A nanobody against a bacterial DUF2185 domain-containing protein

A strand leucine, ringed by side chains from the nanobody's binding loops, marked the site on this bacterial DUF2185 domain-containing protein. No binder described here was ever made or assayed, so the structures and binding effects are all predictions.

Target sequence: MLNQIQIAGLPKPMDSWPFDQSPDCAVITLRQILDGTAAILEVSHDSDDHGWQFMTPGDPKEEDLVLICFSHLIELDSSLLELAQLEPGWIATRVSPGKPWRCEPNPDEAR

Starting nanobody: QVQLVESGGGLVQAGASLRLSCAASGSLDGFIAVIMGWYRQAPGKQRELVAAIFPGGRYTNYADSVKGRFTISRDRAKNMVYLQMNSLKPEDTAVYYCNFVMMSMTERPYSWGQGTQVTVSS

Here is the predicted structure of the unmutated complex.
């Protein structure tokens, strides 16, 4: 059995991973989030493929978009575990790190 | 392998509206479509960005010349992207192309439609 992720810092065995996509699933984020110059303040969970996107306010550039493994992104910001119950088709926003998430249906999904 | 097909172009008078549609079909082959957008190319000019929707749908980028007149939208369930074009001007005359920017962990390929002509007479 795979309870042996002893040194990687990855989530515990499958029962402890709370998201609907695997820890190895690719998620979308930004270079500035990965390099620590921007905070994750906006999270969307897609209804069609159950994808996840982790963004910051502002006009993103195409070249700043990156893919990363879901578990790796959670290691960067464990507060995202609070969003494990964010429904497909919803978006979560917060004013700054440490502030409460505000969750609502994603207007893009209503179309 | 994604195939994009535009429709909704035509000849209209200045001040009119048109709605362009782009249907995506085929397989993404393990890629994720991260940006969906519209470009246009007038005769003798470079292709230019008109509008794009970024991941999550909260951010849209518009060319300055179309802000306030054009609106991009999408229907994720139908793999459709739309461009509502209001208050059309002769300067908007161009072939309009649908574009998807796709990504994998290692590649960022683009998929393009064949284009639809929009002609705005004065």
């Amino acid at each position: 059995m795979l309870n042996q992720i002893q040194i990687a810092g990855l989530p515990k065995p499958m029962d402890s991973w709370p998201f609907d996509q695997s820890p190895d699933c690719a998620v979308i984020t930004l270079r500035q989030i990965l390099d620590g110059t921007a905070a994750i303040l906006e999270v969307s969970h897609d209804s069609d493929d159950h994808g996840w996107q982790f963004m910051t306010p502002g006009d993103p550039k195409e070249e700043d978009l990156v893919l990363i493994c879901f578990s790796h992104l959670i290691e960067l910001d464990s507060s995202l575990l609070e969003l494990a119950q964010l429904e497909p088709g919803w978006i979560a926003t917060r004013v700054s790190p440490g502030k409460p998430w505000r969750c609502e249906p994603n207007p893009d999904e209503a179309r | 392998q994604v195939q994009l097909v535009e429709s909704g172009g035509g000849l209209v008078q200045a001040g009119a509206s048109l709605r362009l549609s782009c249907a995506a079909s085929g397989s993404l082959d393990g890629f994720i479509a991260v940006i969906m957008g519209w470009y246009r190319q007038a005769p003798g000019k470079q292709r230019e960005l008109v509008a794009a929707i970024f991941p999550g749908g909260r951010y849209t980028n518009y060319a300055d010349s179309v802000k306030g007149r054009f609106t991009i939208s999408r229907d994720r369930a139908k793999n459709m992207v739309y461009l509502q074009m209001n208050s059309l001007k002769p300067e908007d005359t161009a072939v309009y192309y649908c574009n998807f920017v796709m990504m994998s962990m290692t590649e960022r390929p683009y998929s393009w439609g064949q284009g639809t002509q929009v002609t705005v007479s004065s």

Numbering runs sequentially along each chain and follows no antibody scheme. That leucine, target Leu65, formed a hydrophobic patch with Ile28 and Leu67, while much of the remaining site was acidic. Each variant carried substitutions in the parent, meaning the best nanobody up to that point.

1. Met103 to Ile, in CDR3, scored above the starting design and was carried forward. Methionine had lain across target Leu65, Val66 and Leu67, whereas isoleucine rested on Leu67 alone. Packing also shifted elsewhere: binder Ala33 replaced Val34 against target Ile28, and binder Phe54 reached target Glu62. The shorter side chain may have let the neighbouring loops settle better.

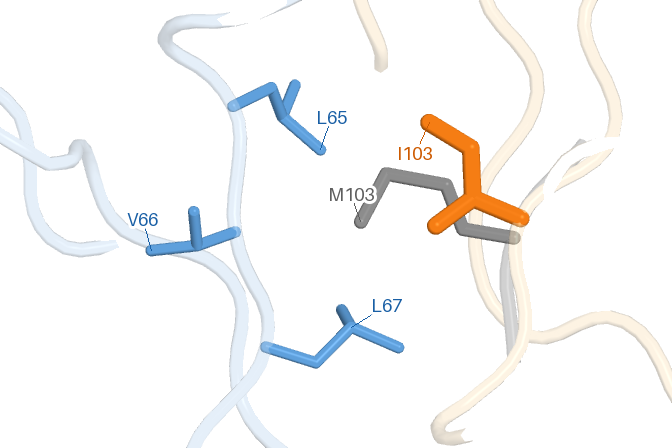
Met103 to Ile, with the old side chain in gray, the new one in orange and target Leu65, Val66 and Leu67 in blue. In every panel, a dashed line is a polar contact in that particular model; the text follows the consensus of the predictions, so the two can differ.

2. With Asn61 to Arg, in CDR2, the modelled interaction got weaker. Asparagine had hydrogen-bonded to the backbone of target Pro60. Arginine instead engaged target Asp59 through a salt bridge and a backbone hydrogen bond, and lay against target Lys61. That nearby positive charge, or the cost of ordering a long side chain, may have outweighed the gain.

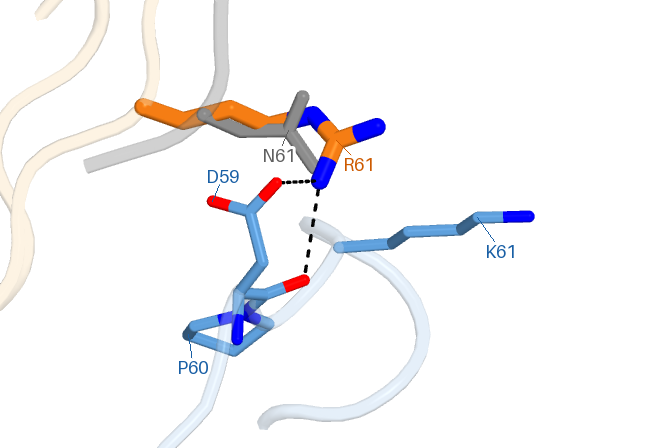
Asn61 to Arg beside target Asp59, Pro60 and Lys61.

3. Ile103 to Val together with Ser104 to Trp, both in CDR3, scored far below the parent. Isoleucine had packed against target Leu67, which the serine only grazed. The variant could not be placed reliably on the target. A bulky indole might have disturbed the loop, but this pair alone could not separate the substitutions.

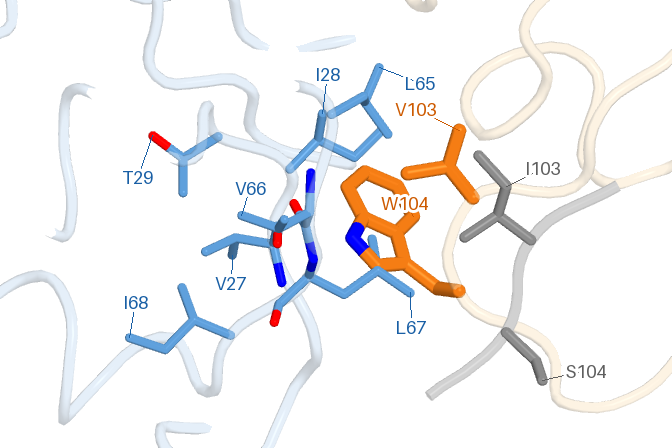
Ile103 to Val and Ser104 to Trp, laid onto the parent's pose near target Ile28, Leu65 and Leu67.

4. Ile103 to Phe weakened the modelled interaction, so isoleucine stayed. The ring met target Leu65 but gave up Leu67, suggesting that a flat, rigid aromatic suited this patch less well than a compact aliphatic group.

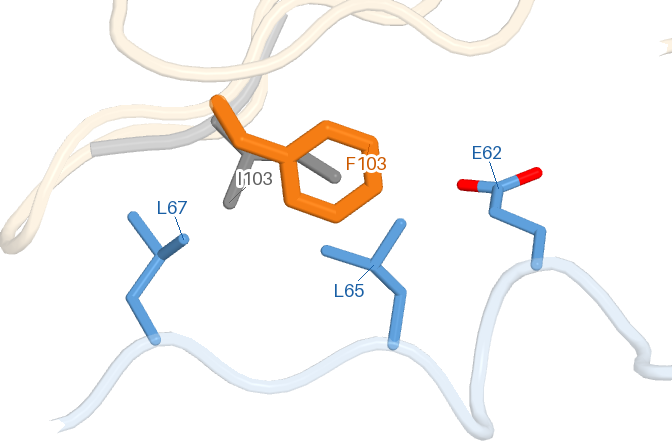
Ile103 to Phe with target Glu62, Leu65 and Leu67.

5. Pro55 to Phe, in CDR2, scored far below the parent. Proline had sat against target Ile28 and Leu65; phenylalanine kept Ile28 but exchanged Leu65 for the polar Gln53. Next door, binder Phe54 lost target Lys61 and Glu62. Proline's small, constrained ring probably supported a loop shape whose loss new packing by binder Val34 and Ile103 could not offset.

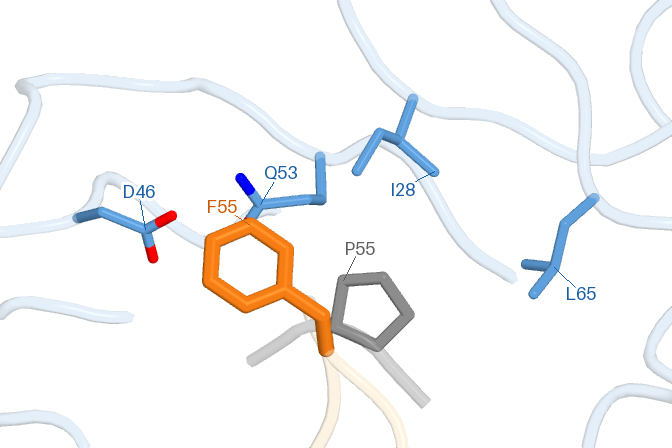
Pro55 to Phe among target Ile28, Asp46, Gln53 and Leu65.

6. Changing Gly57 to Thr in CDR2 made the modelled interaction much weaker. Glycine had only brushed target Asp108, and threonine did little more with Asp108 and Asn106. Binder Phe54 again came away from target Lys61 and Glu62, so the effect was plausibly indirect: glycine allows backbone angles that a branched residue resists.

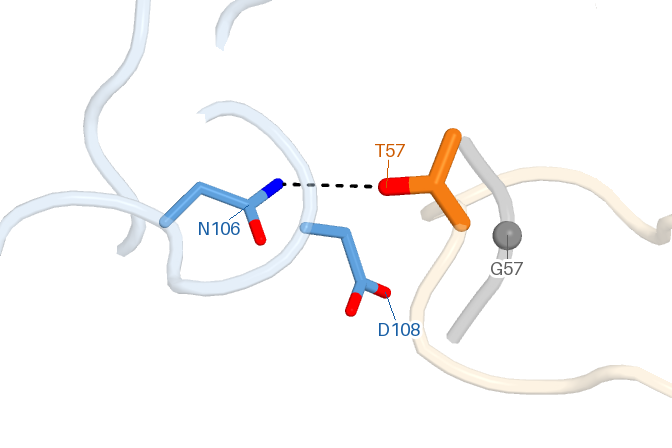
Gly57 to Thr near target Asn106 and Asp108.

7. Ile32 to Val with Ala33 to Gly, both in CDR1, scored above the parent, and the pair was kept. Valine retained isoleucine's contacts with target Ala26 and Leu67 and added Ile28, which binder position 33 now only skimmed. Binder Ile103 also reached target Leu65, and binder Arg76 gained a salt bridge to target Asp108. Trimming the loop may have improved the seating, though neither substitution could be credited alone.

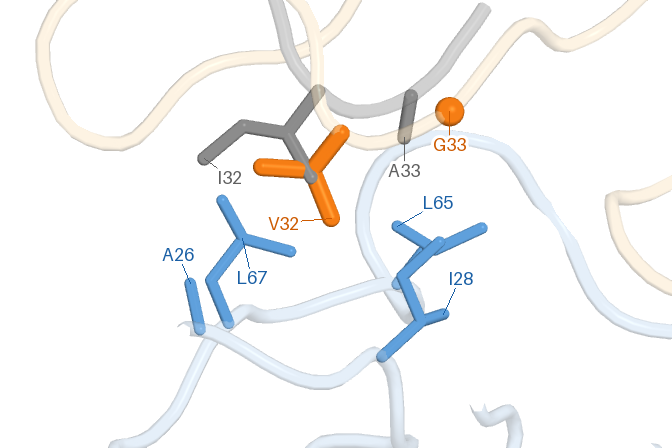
Ile32 to Val and Ala33 to Gly with target Ala26, Ile28, Leu65 and Leu67.

8. The CDR2 variant combining Phe54 to Gln and Gly57 to Asn scored far below the parent. The phenyl ring had covered target Pro60, Lys61, Glu62 and Leu65, while the glycine lay at the fringe of target Asp108. No dependable model of the new complex emerged. Loss of the aromatic surface, loss of backbone freedom or both could have been responsible.

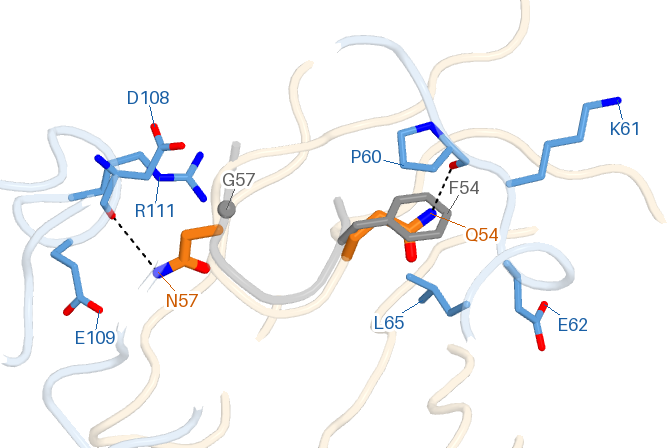
Phe54 to Gln and Gly57 to Asn with target Pro60, Lys61, Glu62, Leu65 and Asp108.

9. Met105 to Phe, in CDR3, scored about level with the parent and was not adopted. The ring preserved methionine's packing against target Ala26 and Leu67 and extended to Ile68. Touching more of the hydrophobic surface here brought no evident predicted benefit.

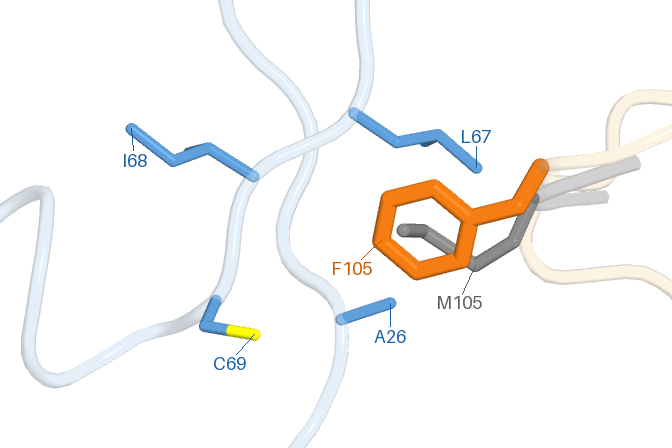
Met105 to Phe beside target Ala26, Leu67, Ile68 and Cys69.

10. Ile103 to Val, this time alone, left the modelled interaction essentially unchanged, and the parent stood. Both side chains reached target Leu65 and Leu67, so the extra methyl group seemed dispensable. This pointed to tryptophan as the likelier problem in variant 3, although that variant had a different parent.

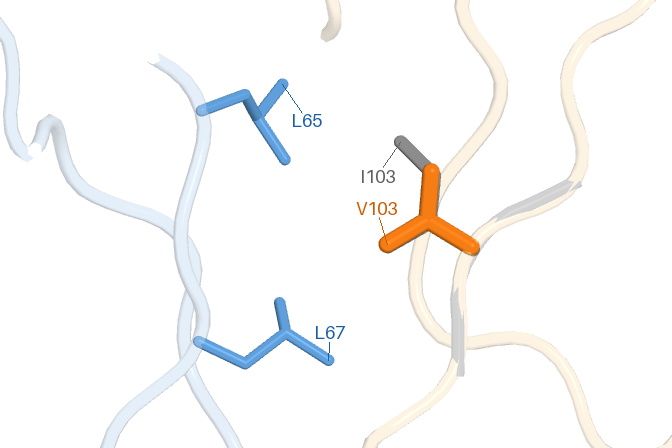
Ile103 to Val with target Leu65 and Leu67.

11. With Tyr59 to Arg, in CDR2, the modelled interaction got stronger, and this variant became the parent. Tyrosine's hydrogen bond to target Glu42 gave way to a salt bridge. Arginine still lay along target Met55 and Pro57 and Pro60, and it added a hydrogen bond to the backbone of target Gly58. Binder framework Lys67 also paired with target Asp59. A long stem ending in a positive charge apparently suited this mixture of nonpolar and acidic surface.

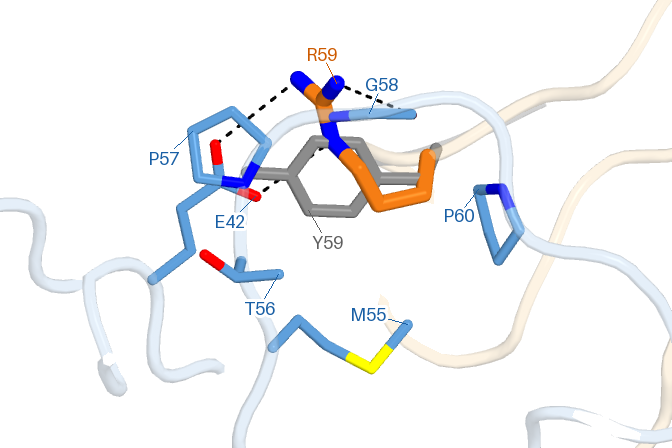
Tyr59 to Arg among target Glu42, Met55, Pro57, Gly58 and Pro60.

12. Val32 to Thr in CDR1, paired with Asn61 to Gly in CDR2, scored far below the parent. Threonine kept target Ile28 and Leu67 and hydrogen-bonded to the backbone of Ala26, but glycine forfeited the bond to target Pro60. The salt bridge from binder Lys67 to target Asp59 also disappeared. A hydroxyl in the hydrophobic patch and the missing asparagine were both plausible causes.

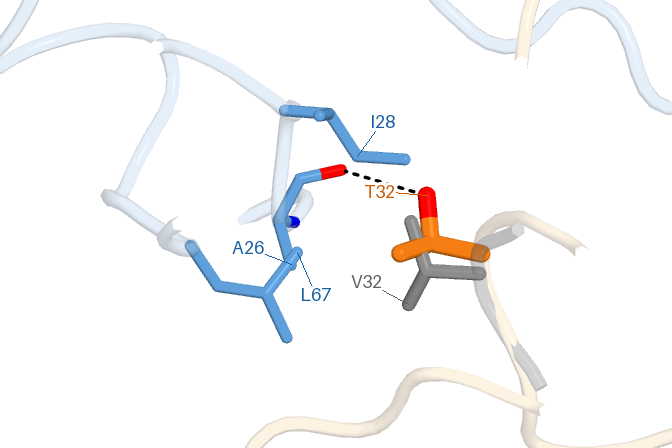
Val32 to Thr beside target Ala26, Ile28 and Leu67.

13. Gly57 to Arg greatly weakened the modelled interaction. Where glycine had made almost no contact, arginine reached target Ile91 and Thr93. Its neighbours paid for this, as binder Pro55 lost target Gln53, binder Gly56 lost its hydrogen bond to target Asn106, and binder Arg58 stopped packing against target Glu42. As with threonine, a side chain here seemed to unsettle the loop.

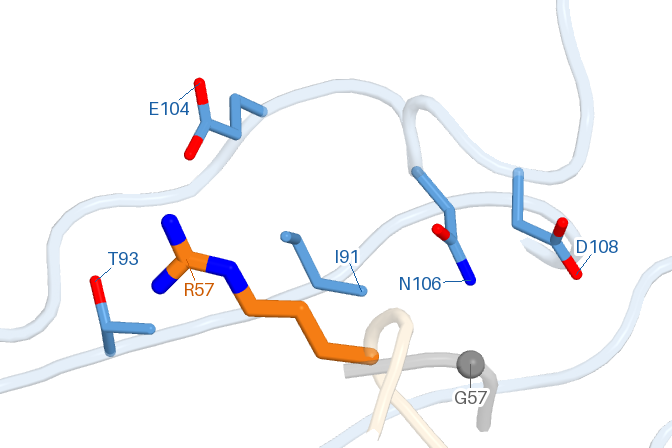
Gly57 to Arg with target Ile91, Thr93, Asn106 and Asp108.

14. Thr60 to Tyr, in CDR2, scored much like the parent, which was retained. Both residues merely skirted target Gly58, Asp59 and Pro60, so the larger ring apparently found nothing useful to grip.

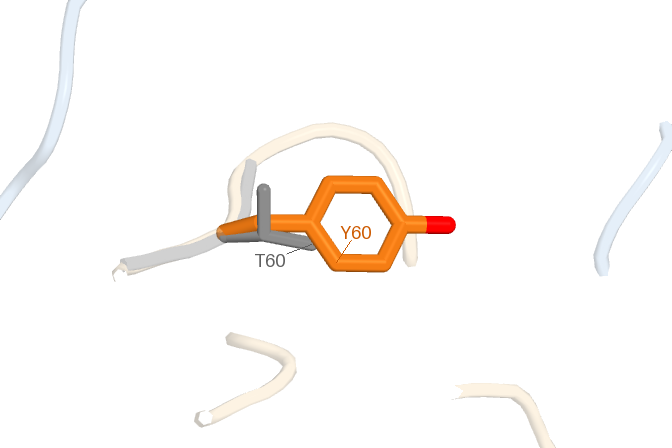
Thr60 to Tyr, with no target residue near enough to be drawn.

15. Combining Ile53 to Met and Gly56 to Gln in CDR2 made the modelled interaction far weaker. Isoleucine had scarcely met target Asp108, while the glycine backbone had hydrogen-bonded to target Asn106. The variant had no trustworthy placement, so crowding at position 56 was only a possibility, and methionine could have contributed.

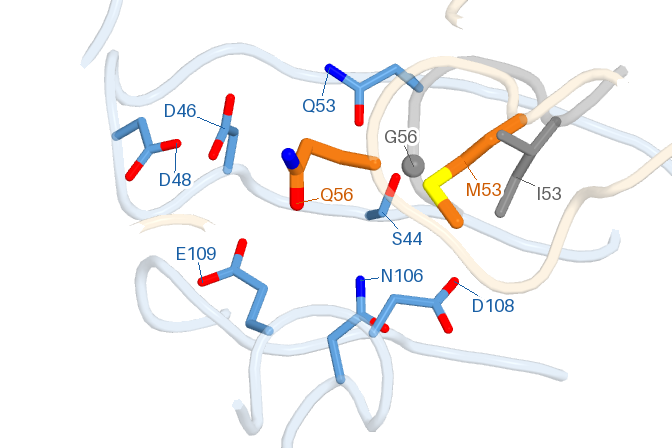
Ile53 to Met and Gly56 to Gln near target Asp46, Gln53, Asn106 and Asp108.

16. After Met105 to Leu, the modelled interaction was about as strong as before, and methionine stayed. Each rested on target Leu67. Taken with the phenylalanine result, this suggested a position tolerant of different hydrophobic shapes.

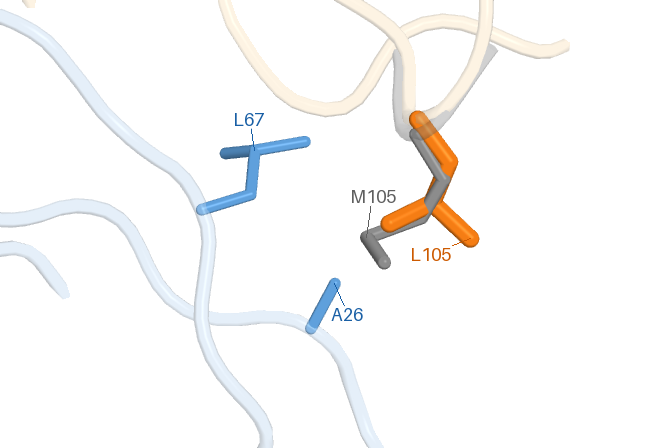
Met105 to Leu beside target Ala26 and Leu67.

17. Gly56 to Arg scored far below the parent. Glycine had brought its backbone up to target Asn106, and with arginine the complex could not be modelled with confidence. Acidic target residues nearby did not rescue the added positive charge. This single substitution supported the inference from variant 15 that the position had little room for a large side chain, or needed glycine's flexibility.

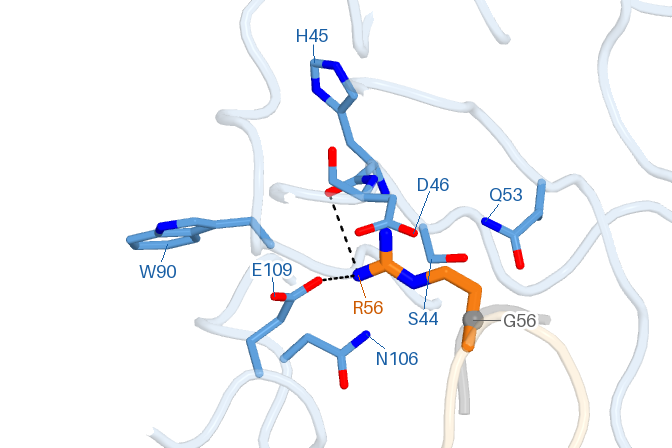
Gly56 to Arg among target Ser44, Asp46, Gln53, Asn106 and Glu109.

18. Ile103 to Leu scored on a par with the parent and was not taken up. Isoleucine's packing against target Leu65 and Leu67 dwindled to glancing contact with these residues and Ile28, and binder Phe54 lost target Glu62. The contacts did not explain why this cost so little.

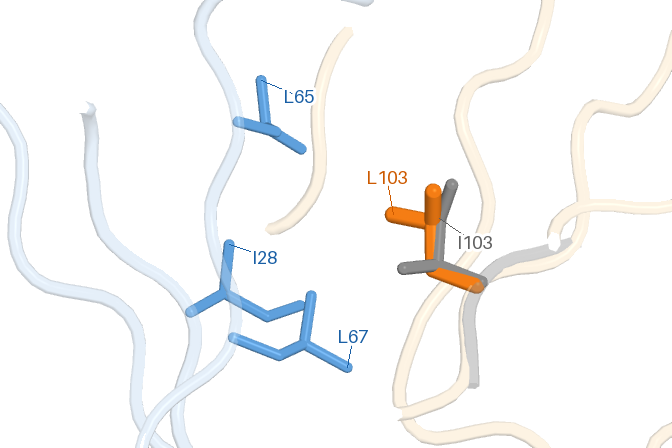
Ile103 to Leu with target Ile28, Leu65 and Leu67.

The best design overall was variant 11, which scored far above the start and had a confidently predicted interface. It carried Ile32 to Val, Ala33 to Gly, Tyr59 to Arg and Met103 to Ile.

Final nanobody: QVQLVESGGGLVQAGASLRLSCAASGSLDGFVGVIMGWYRQAPGKQRELVAAIFPGGRRTNYADSVKGRFTISRDRAKNMVYLQMNSLKPEDTAVYYCNFVMISMTERPYSWGQGTQVTVSS

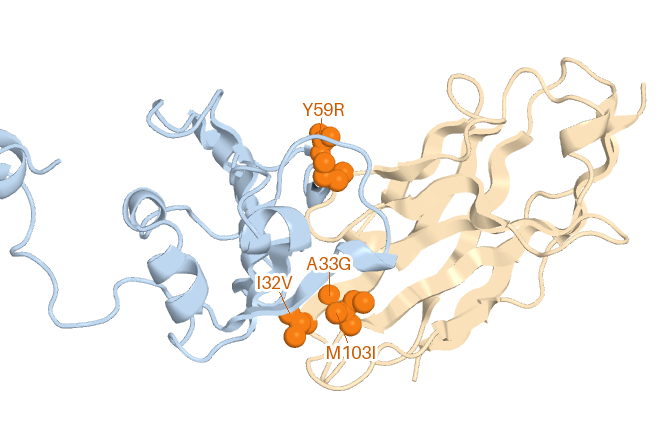
The whole final complex, with the target in pale blue, the binder in pale orange and the side chains that differ from the start as orange spheres.

Over the target's Ile28, Leu65 and Leu67 patch, the predictions favored compact nonpolar binder residues: Val32 alongside Gly33, and Ile, Val or Leu at 103 in preference to Met or Phe. Binder position 105 accepted Met, Leu or Phe. In CDR2, they favored keeping Phe54 and Pro55 against target Leu65, and Asn61 on the backbone of target Pro60.

Positive charge was favored where it fitted, notably binder Arg59 joining Arg58 at target Glu42. The binder's framework Lys67, Arg74 and Arg76 also met target carboxylates, and its Arg108 and Tyr110 hydrogen-bonded to target Glu62, although these positions were never varied. The changes to avoid, on these predictions, were arginine at binder position 61, phenylalanine at 55, probably tryptophan at 104, and replacement of either Gly56 or Gly57.